The target is a DUF4352 domain-containing protein from the bacterium Mesorhizobium, possibly only one domain of it. Its sequence is: MRIRVLGNLVILAATVALSYGMQVSKPHYADLTAPIPVDGAMHDTVRARSFDVRLDKIVFARKLKTNQFGQEKLLTTGGLWAVVTTNLAATGSSTAIADGTWQGPTGLRYHQTERLGYRQDMPPHGVDPGLEKRGLFVFEVPSDQIRGARLLIASRRFGPLDAQARISLDAVQTGADGQPADIVPEFDLDAQQGGT

The site combines strands (Arg54 to Val59, and Lys133 with Glu186 to Asp188) with the loops around them, including Ala181 to Pro185 and Ala191 to Thr196. It is mixed in character: Lys57, Asp182 and Glu186 carry charge, while Val59, Val184 and Phe187 offer greasy surface. The binder is a nanobody, and the starting design, which is the first baseline, reads: QVQLVQSGGGLVQAGGSLRLSCAASVRGFRILYMGWYRQAPGKQRELVADISRGGGTNYADSGKGRFTISRDNAKNTVYLQMNRLKPEDTAVYYCHALAYGTTAIEAWGQGTQVTVSS

The two are predicted to dock like this:
């Protein structure tokens, strides 16, 4: 009995460790092939190799309201909705903004939500030289993954990611508990002005 | 309700300065971002500058180094100081606020014309 219980606990612990290791290492291939990111801060224009980006606003919300196929939907989440508004332009030739990732202070990565369907204002979409375009990025993030987070925005030209901006979110005002100082109870994505 | 009342603007020679003001009347709302957008004839509306509730300022490249946004919390008023104005700065300037109560809303000022003559 005791030997079987110890063996089962060891197997459980190994399984948990393996599962955690696989989660932490999921982007390993992308890290090996990704371009070197260009670091920057909120409210600065970050000039990556193929595009410029300025992070204009972040809104944290408990619920998102959106209209899909004529029906109003109210989306809840276990964490917080992070709605990021950026300004994007290509630097030399037209490029595709392919990816947006929220990286928490622990290194965990959160991809954009897939619960909104297609939106013209959300990447992936093309950007052209000299023509600024709004880029909306929407994430579901745990409330403990906000202070010390970074936003990763990447372009794609011929398969692998082409260029990457890494924007520190240190300017987001947080309380003593590390949560945002302002959390909107409900944010209507379709009532906001900011599309092109 | 959030209501925005703009003042300032007008005609100025290139190289001159103007100061735009925007007073917010808020009831039951908290302002997250407040600032200025502009729209020139034949162009899309673009951000000029804004200031967040935490005091962080954001400037579009076109005005960076020439324009300064500031806030008077006692008057709930935001100012845009525009120096070394160029003919390219000619546009209608709109005050904008993003605020929330139970929901988030955007509020816009009435717009004011800024014309910079050569």

Nothing described here has been made or tested; the structures and the effects on binding are all computed.

## Trial 1: Arg53 and Thr102

The variant p.Arg53Tyr/p.Thr102Asn ranks far lower than the baseline, which stays in place. In the baseline, binder Arg53 in CDR2 forms a salt bridge with target Asp182, and Thr102 in CDR3 pairs backbone to backbone with target Glu186. The model finds no reliable placement for the variant, so its new contacts cannot be read. Tyrosine cannot replace arginine's positive charge opposite Asp182, which probably hurts, but the two mutations are not separated.

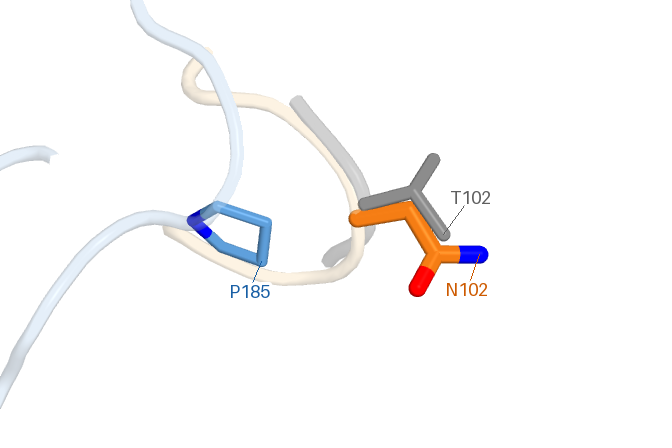
Close-up of p.Thr102Asn laid onto the earlier design's pose, with the old side chain in gray, the new one in orange and target Pro185 in blue. In every panel, a dashed line is a polar contact in that particular model; the discussion ignores those that don't recur across predictions.

## Trial 2: Asn58 and Leu98

With p.Asn58Met/p.Leu98Asn, predicted affinity is far lower, and the baseline is kept. Binder Asn58, in CDR2, packs against target His43 and hydrogen-bonds to target Asp56. Leu98, in CDR3, only grazes Lys57, Val59 and Phe187. The variant has no trustworthy modelled pose. Methionine cannot keep the side-chain hydrogen bond to Asp56, while asparagine puts a polar group near greasy Val59 and Phe187; either change may contribute.

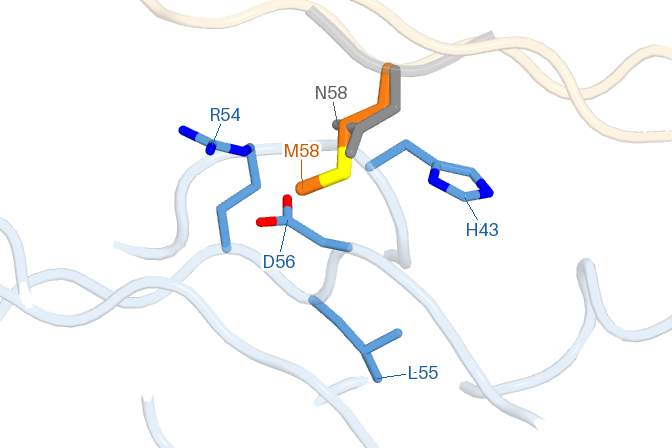
Close-up of p.Asn58Met laid onto the earlier design's pose, with target His43, Arg54, Leu55 and Asp56.

## Trial 3: Tyr33

The single mutation p.Tyr33Phe ranks lower, so the baseline does not change. Tyr33, in CDR1, lies over target Lys57 and hydrogen-bonds to the backbone of target Ile58. Phenylalanine keeps the contact with Lys57 but has no hydroxyl, and the hydrogen bond disappears, a likely part of the cost. Elsewhere, binder Asn58 and Lys64 gain hydrogen bonds to the backbones of Asp56 and His43, while Tyr100 loses its packing on Asp182.

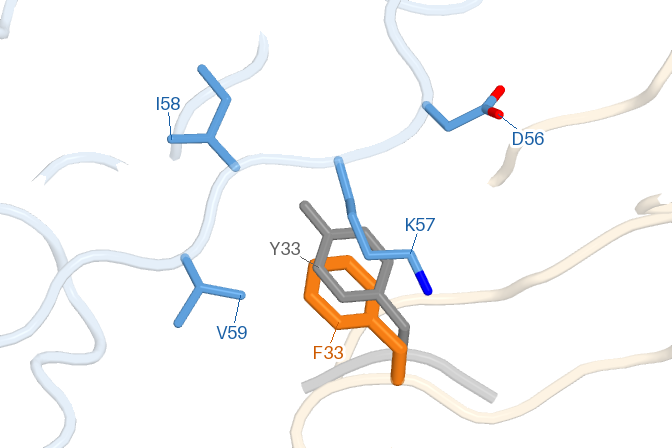
Close-up of p.Tyr33Phe, with target Asp56, Lys57, Ile58 and Val59.

## Trial 4: Gly54 and Glu106

The variant p.Gly54Ala/p.Glu106Asn ranks higher and becomes the new baseline. Gly54, in CDR2, has little contact with target Gln173; alanine packs against it, plausibly because its methyl group adds surface. In CDR3, Glu106 packs on Gln192 and Gln193 and hydrogen-bonds to the backbone of Gln193. Asn106 instead hydrogen-bonds to Gln192 and Thr196, so one polar arrangement replaces another. The gain belongs to the pair, since neither mutation is isolated.

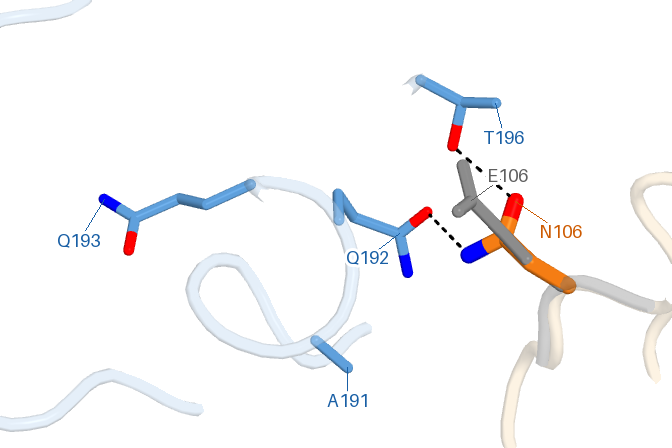
Close-up of p.Glu106Asn, with target Ala191, Gln192, Gln193 and Thr196.

## Trial 5: Tyr33

Replacing the same tyrosine with arginine, p.Tyr33Arg, drops the predicted ranking far below the baseline, which stands. Tyr33 still packs on target Lys57 and hydrogen-bonds to the backbone of Ile58. No dependable pose emerges for the variant. Arginine gives up the neutral aromatic ring that covers Lys57, and this loss probably matters.

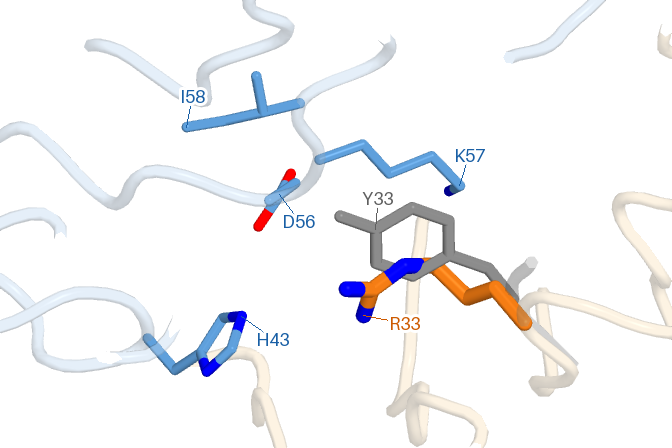
Close-up of p.Tyr33Arg laid onto the earlier design's pose, with target His43, Asp56, Lys57 and Ile58.

## Trial 6: Arg30 and Thr103

For p.Arg30Ile/p.Thr103Asn, predicted affinity is far lower, and the baseline is retained. Arg30, in CDR1, makes a salt bridge with target Asp182, and Thr103, in CDR3, packs on target Glu186. The model does not place the variant with confidence. Isoleucine carries no charge and so cannot keep the salt bridge, a plausible source of trouble, although the contribution of Asn103 is unknown.

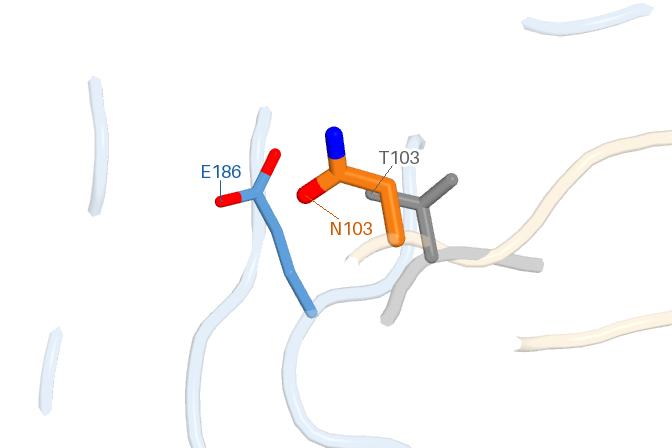
Close-up of p.Thr103Asn, with target Glu186.

## Trial 7: Thr102 and Asn106

The variant p.Thr102Lys/p.Asn106Asp ranks far lower; the baseline carries on unchanged. Thr102 contributes a backbone-to-backbone hydrogen bond with target Glu186, and Asn106 hydrogen-bonds to target Gln192 and Thr196. The modelled complex is not reliable enough to show what replaces them. These contacts do not explain so large a drop. A negative charge at position 106 is not an obvious culprit, because the starting design has glutamate there.

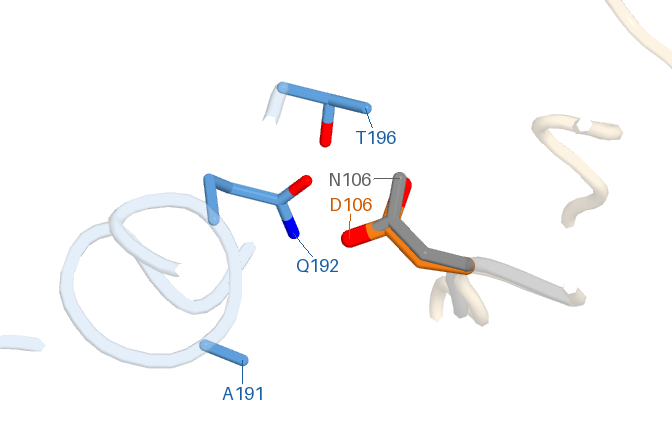
Close-up of p.Asn106Asp laid onto the earlier design's pose, with target Ala191, Gln192 and Thr196.

## Trial 8: Leu98

The mutation p.Leu98Ile ranks higher, and the variant becomes the baseline. Leu98 makes only slight contact with target Lys57, Val59, Phe187 and Gln192, whereas Ile98 packs on Lys57 and Val59. The two side chains are equally greasy and similar in size, so the different branching probably suits this spot better. Around it, the binder's Val2 backbone hydrogen-bonds to Gln193, Leu32 packs on Val184, and Thr103 hydrogen-bonds to Glu186. In exchange, Tyr100 loses its contacts with Asp182, and Asn106 its hydrogen bond to Gln192.

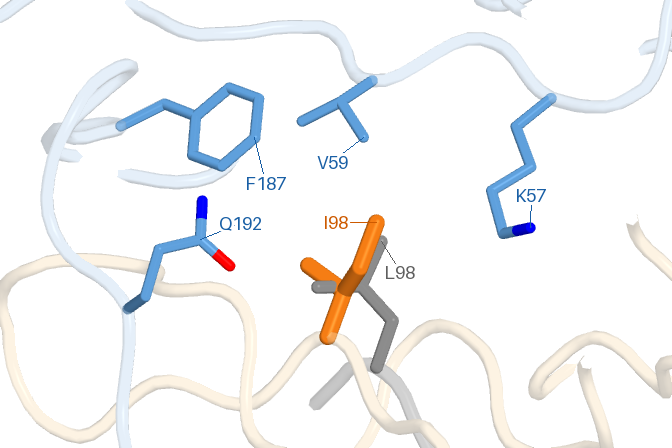
Close-up of p.Leu98Ile, with target Lys57, Val59, Phe187 and Gln192.

## Trial 9: Tyr33

Glutamate at this position, p.Tyr33Glu, gives a far lower predicted affinity, and the baseline holds. Tyr33 again packs on target Lys57 and hydrogen-bonds to the backbone of Ile58, and the variant again lacks a credible pose. Glutamate could in principle attract the positive Lys57, yet opposite charge does not appear to make up for the lost aromatic ring.

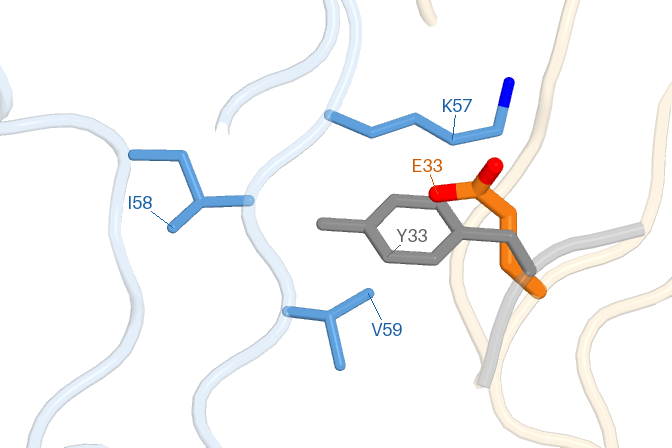
Close-up of p.Tyr33Glu laid onto the earlier design's pose, with target Lys57, Ile58 and Val59.

## Trial 10: Tyr33 and Ala104

The variant p.Tyr33Phe/p.Ala104Gly ranks level with the baseline and is not carried forward. Phe33 keeps its packing on target Lys57 but loses the hydrogen bond to the backbone of Ile58. Gly104, in CDR3, gives up alanine's packing on Val184 and Phe187 yet keeps the backbone-to-backbone hydrogen bonds with Glu186 and Asp188. Thr103 also stops packing on Asp188. Those retained backbone bonds may help explain the unchanged ranking, but the contacts alone, with several losses, do not account for it.

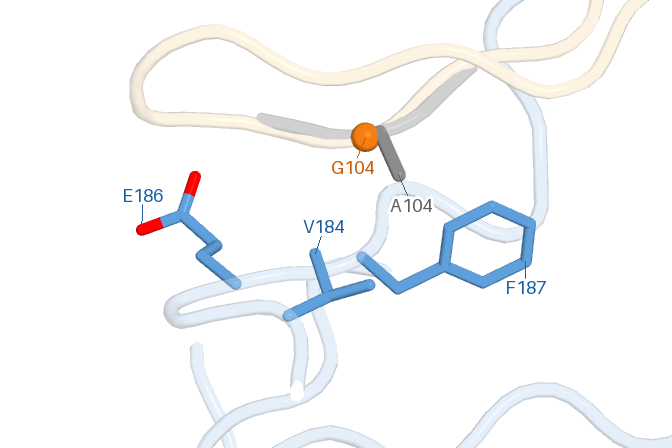
Close-up of p.Ala104Gly, with target Val184, Glu186 and Phe187.

## Trial 11: Tyr33 and Ala54

With p.Tyr33Arg/p.Ala54Asp, the ranking falls far below the baseline, which remains. Tyr33 has the contacts with Lys57 and Ile58 already described, and Ala54 packs on target Gln173. The variant yields no pose worth interpreting. Arginine at position 33 also ranks far lower alone, on an earlier baseline, so it probably accounts for much of the drop; the effect of Asp54 stays open.

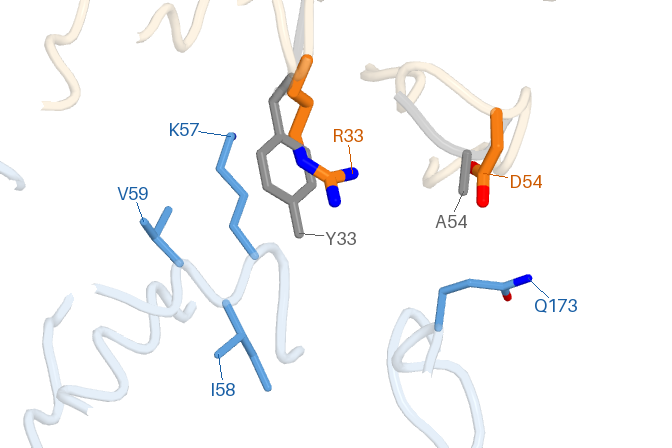
Close-up of p.Tyr33Arg/p.Ala54Asp laid onto the earlier design's pose, with target Lys57, Ile58, Val59 and Gln173.

## Trial 12: Arg30 and Leu32

Two phenylalanines in CDR1, p.Arg30Phe/p.Leu32Phe, make predicted affinity far lower, leaving the baseline as it is. In this baseline Arg30 is merely close to target Asp182, while Leu32 packs on Val59, Asp182 and Val184. The model cannot settle the variant at the site. Phenylalanine is bulkier than leucine and may not fit where Leu32 sits, but the loss of arginine's charge could matter as well.

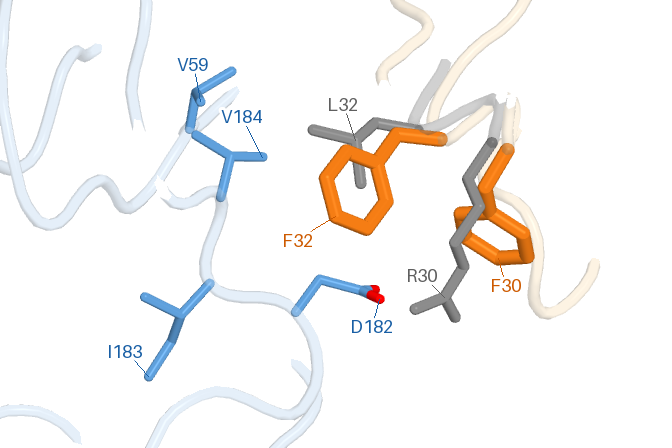
Close-up of p.Arg30Phe/p.Leu32Phe laid onto the earlier design's pose, with target Val59, Asp182, Ile183 and Val184.

## Trial 13: Thr103

The mutation p.Thr103Ile leaves the ranking essentially unchanged, and the baseline is kept. Thr103 hydrogen-bonds to target Glu186 and packs on Glu186 and Asp188. Ile103 retains only the packing on Glu186, while the backbone of binder Thr57 gains a hydrogen bond to His43. The threonine hydroxyl therefore seems to add little to the prediction.

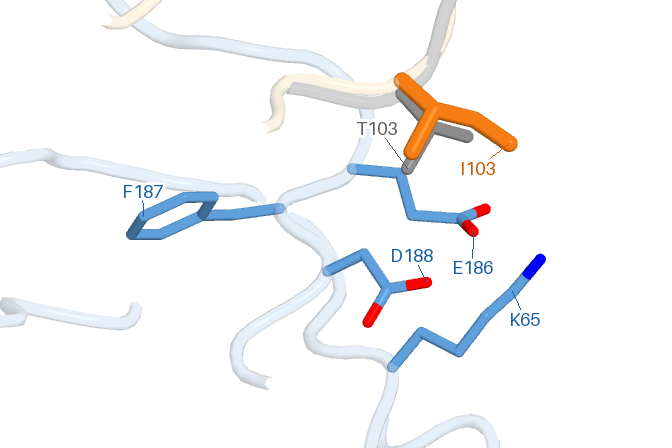
Close-up of p.Thr103Ile, with target Lys65, Glu186, Phe187 and Asp188.

## Trial 14: Asn58

The variant p.Asn58Ser is predicted to bind about as well as the baseline, which is not replaced. Asn58 packs on target His43 and hydrogen-bonds to Asp56. Ser58 hydrogen-bonds to both residues and packs on Asp56, and binder Asp50 now packs on Lys57. Serine is smaller but still polar, which likely lets it preserve the link to Asp56.

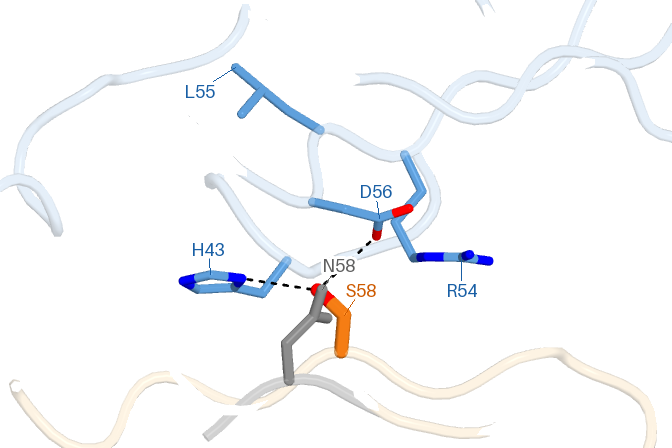
Close-up of p.Asn58Ser, with target His43, Arg54, Leu55 and Asp56.

## Trial 15: Ala104

The mutation p.Ala104Thr ranks lower, and the baseline stays. Ala104 packs on target Val184 and Phe187 and pairs backbone to backbone with Glu186 and Asp188. Thr104 keeps the Val184 contact but loses Phe187 and the paired backbone bonds, with its side chain hydrogen-bonding to the backbone of Glu186 instead. Tyr100 regains a hydrogen bond to Asp182, but Val2, Leu32 and Ile98 each lose a contact. The larger, more polar side chain probably disturbs this close backbone pairing.

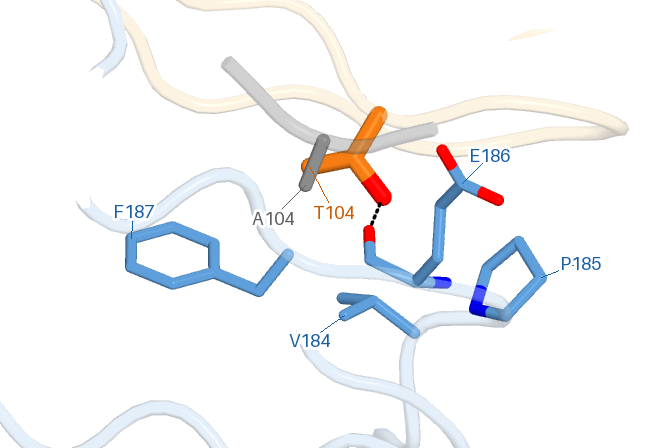
Close-up of p.Ala104Thr, with target Val184, Pro185, Glu186 and Phe187.

## The final design

The overall best is the baseline set in trial 8. It carries p.Gly54Ala, p.Leu98Ile and p.Glu106Asn, ranks far higher than the starting design, and has a confidently modelled interface. Its sequence is: QVQLVQSGGGLVQAGGSLRLSCAASVRGFRILYMGWYRQAPGKQRELVADISRAGGTNYADSGKGRFTISRDNAKNTVYLQMNRLKPEDTAVYYCHAIAYGTTAINAWGQGTQVTVSS

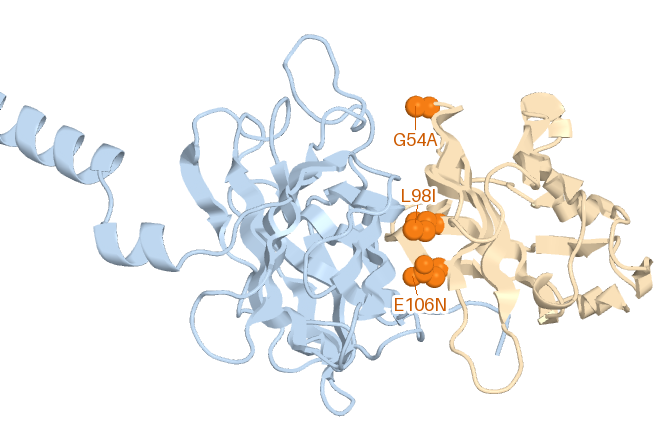
The whole final complex, with the target in pale blue, the binder in pale orange and the side chains that differ from the start as orange spheres.

## What this target wants from a binder

The predictions favor a neutral aromatic residue over target Lys57. Tyrosine at position 33 is the safest choice: phenylalanine ranks lower alone and level when paired with p.Ala104Gly, while arginine and glutamate fall far behind. Asp50 also holds Lys57 through a salt bridge, though no mutation tests it.

Next to Lys57 and Val59, position 98 favors a greasy, branched side chain, with isoleucine ahead of leucine. Position 104, beside Val184 and Phe187, needs something small that leaves the backbone pairing with Glu186 and Asp188 intact, so threonine is best avoided. Position 58 suits a small polar residue that can reach Asp56; asparagine and serine rank alike. Position 103 accepts threonine or isoleucine.

Other lessons are less certain because the mutations came in pairs. Keeping arginine at positions 30 and 53, near Asp182, looks prudent, as does keeping Leu32 and Thr102. Alanine at 54 and asparagine at 106 are favored together, without showing which matters more. Methionine at 58, asparagine at 98 or 103, and aspartate at 54 or 106 appear only in variants that rank far lower, so they are poor first choices rather than proven faults.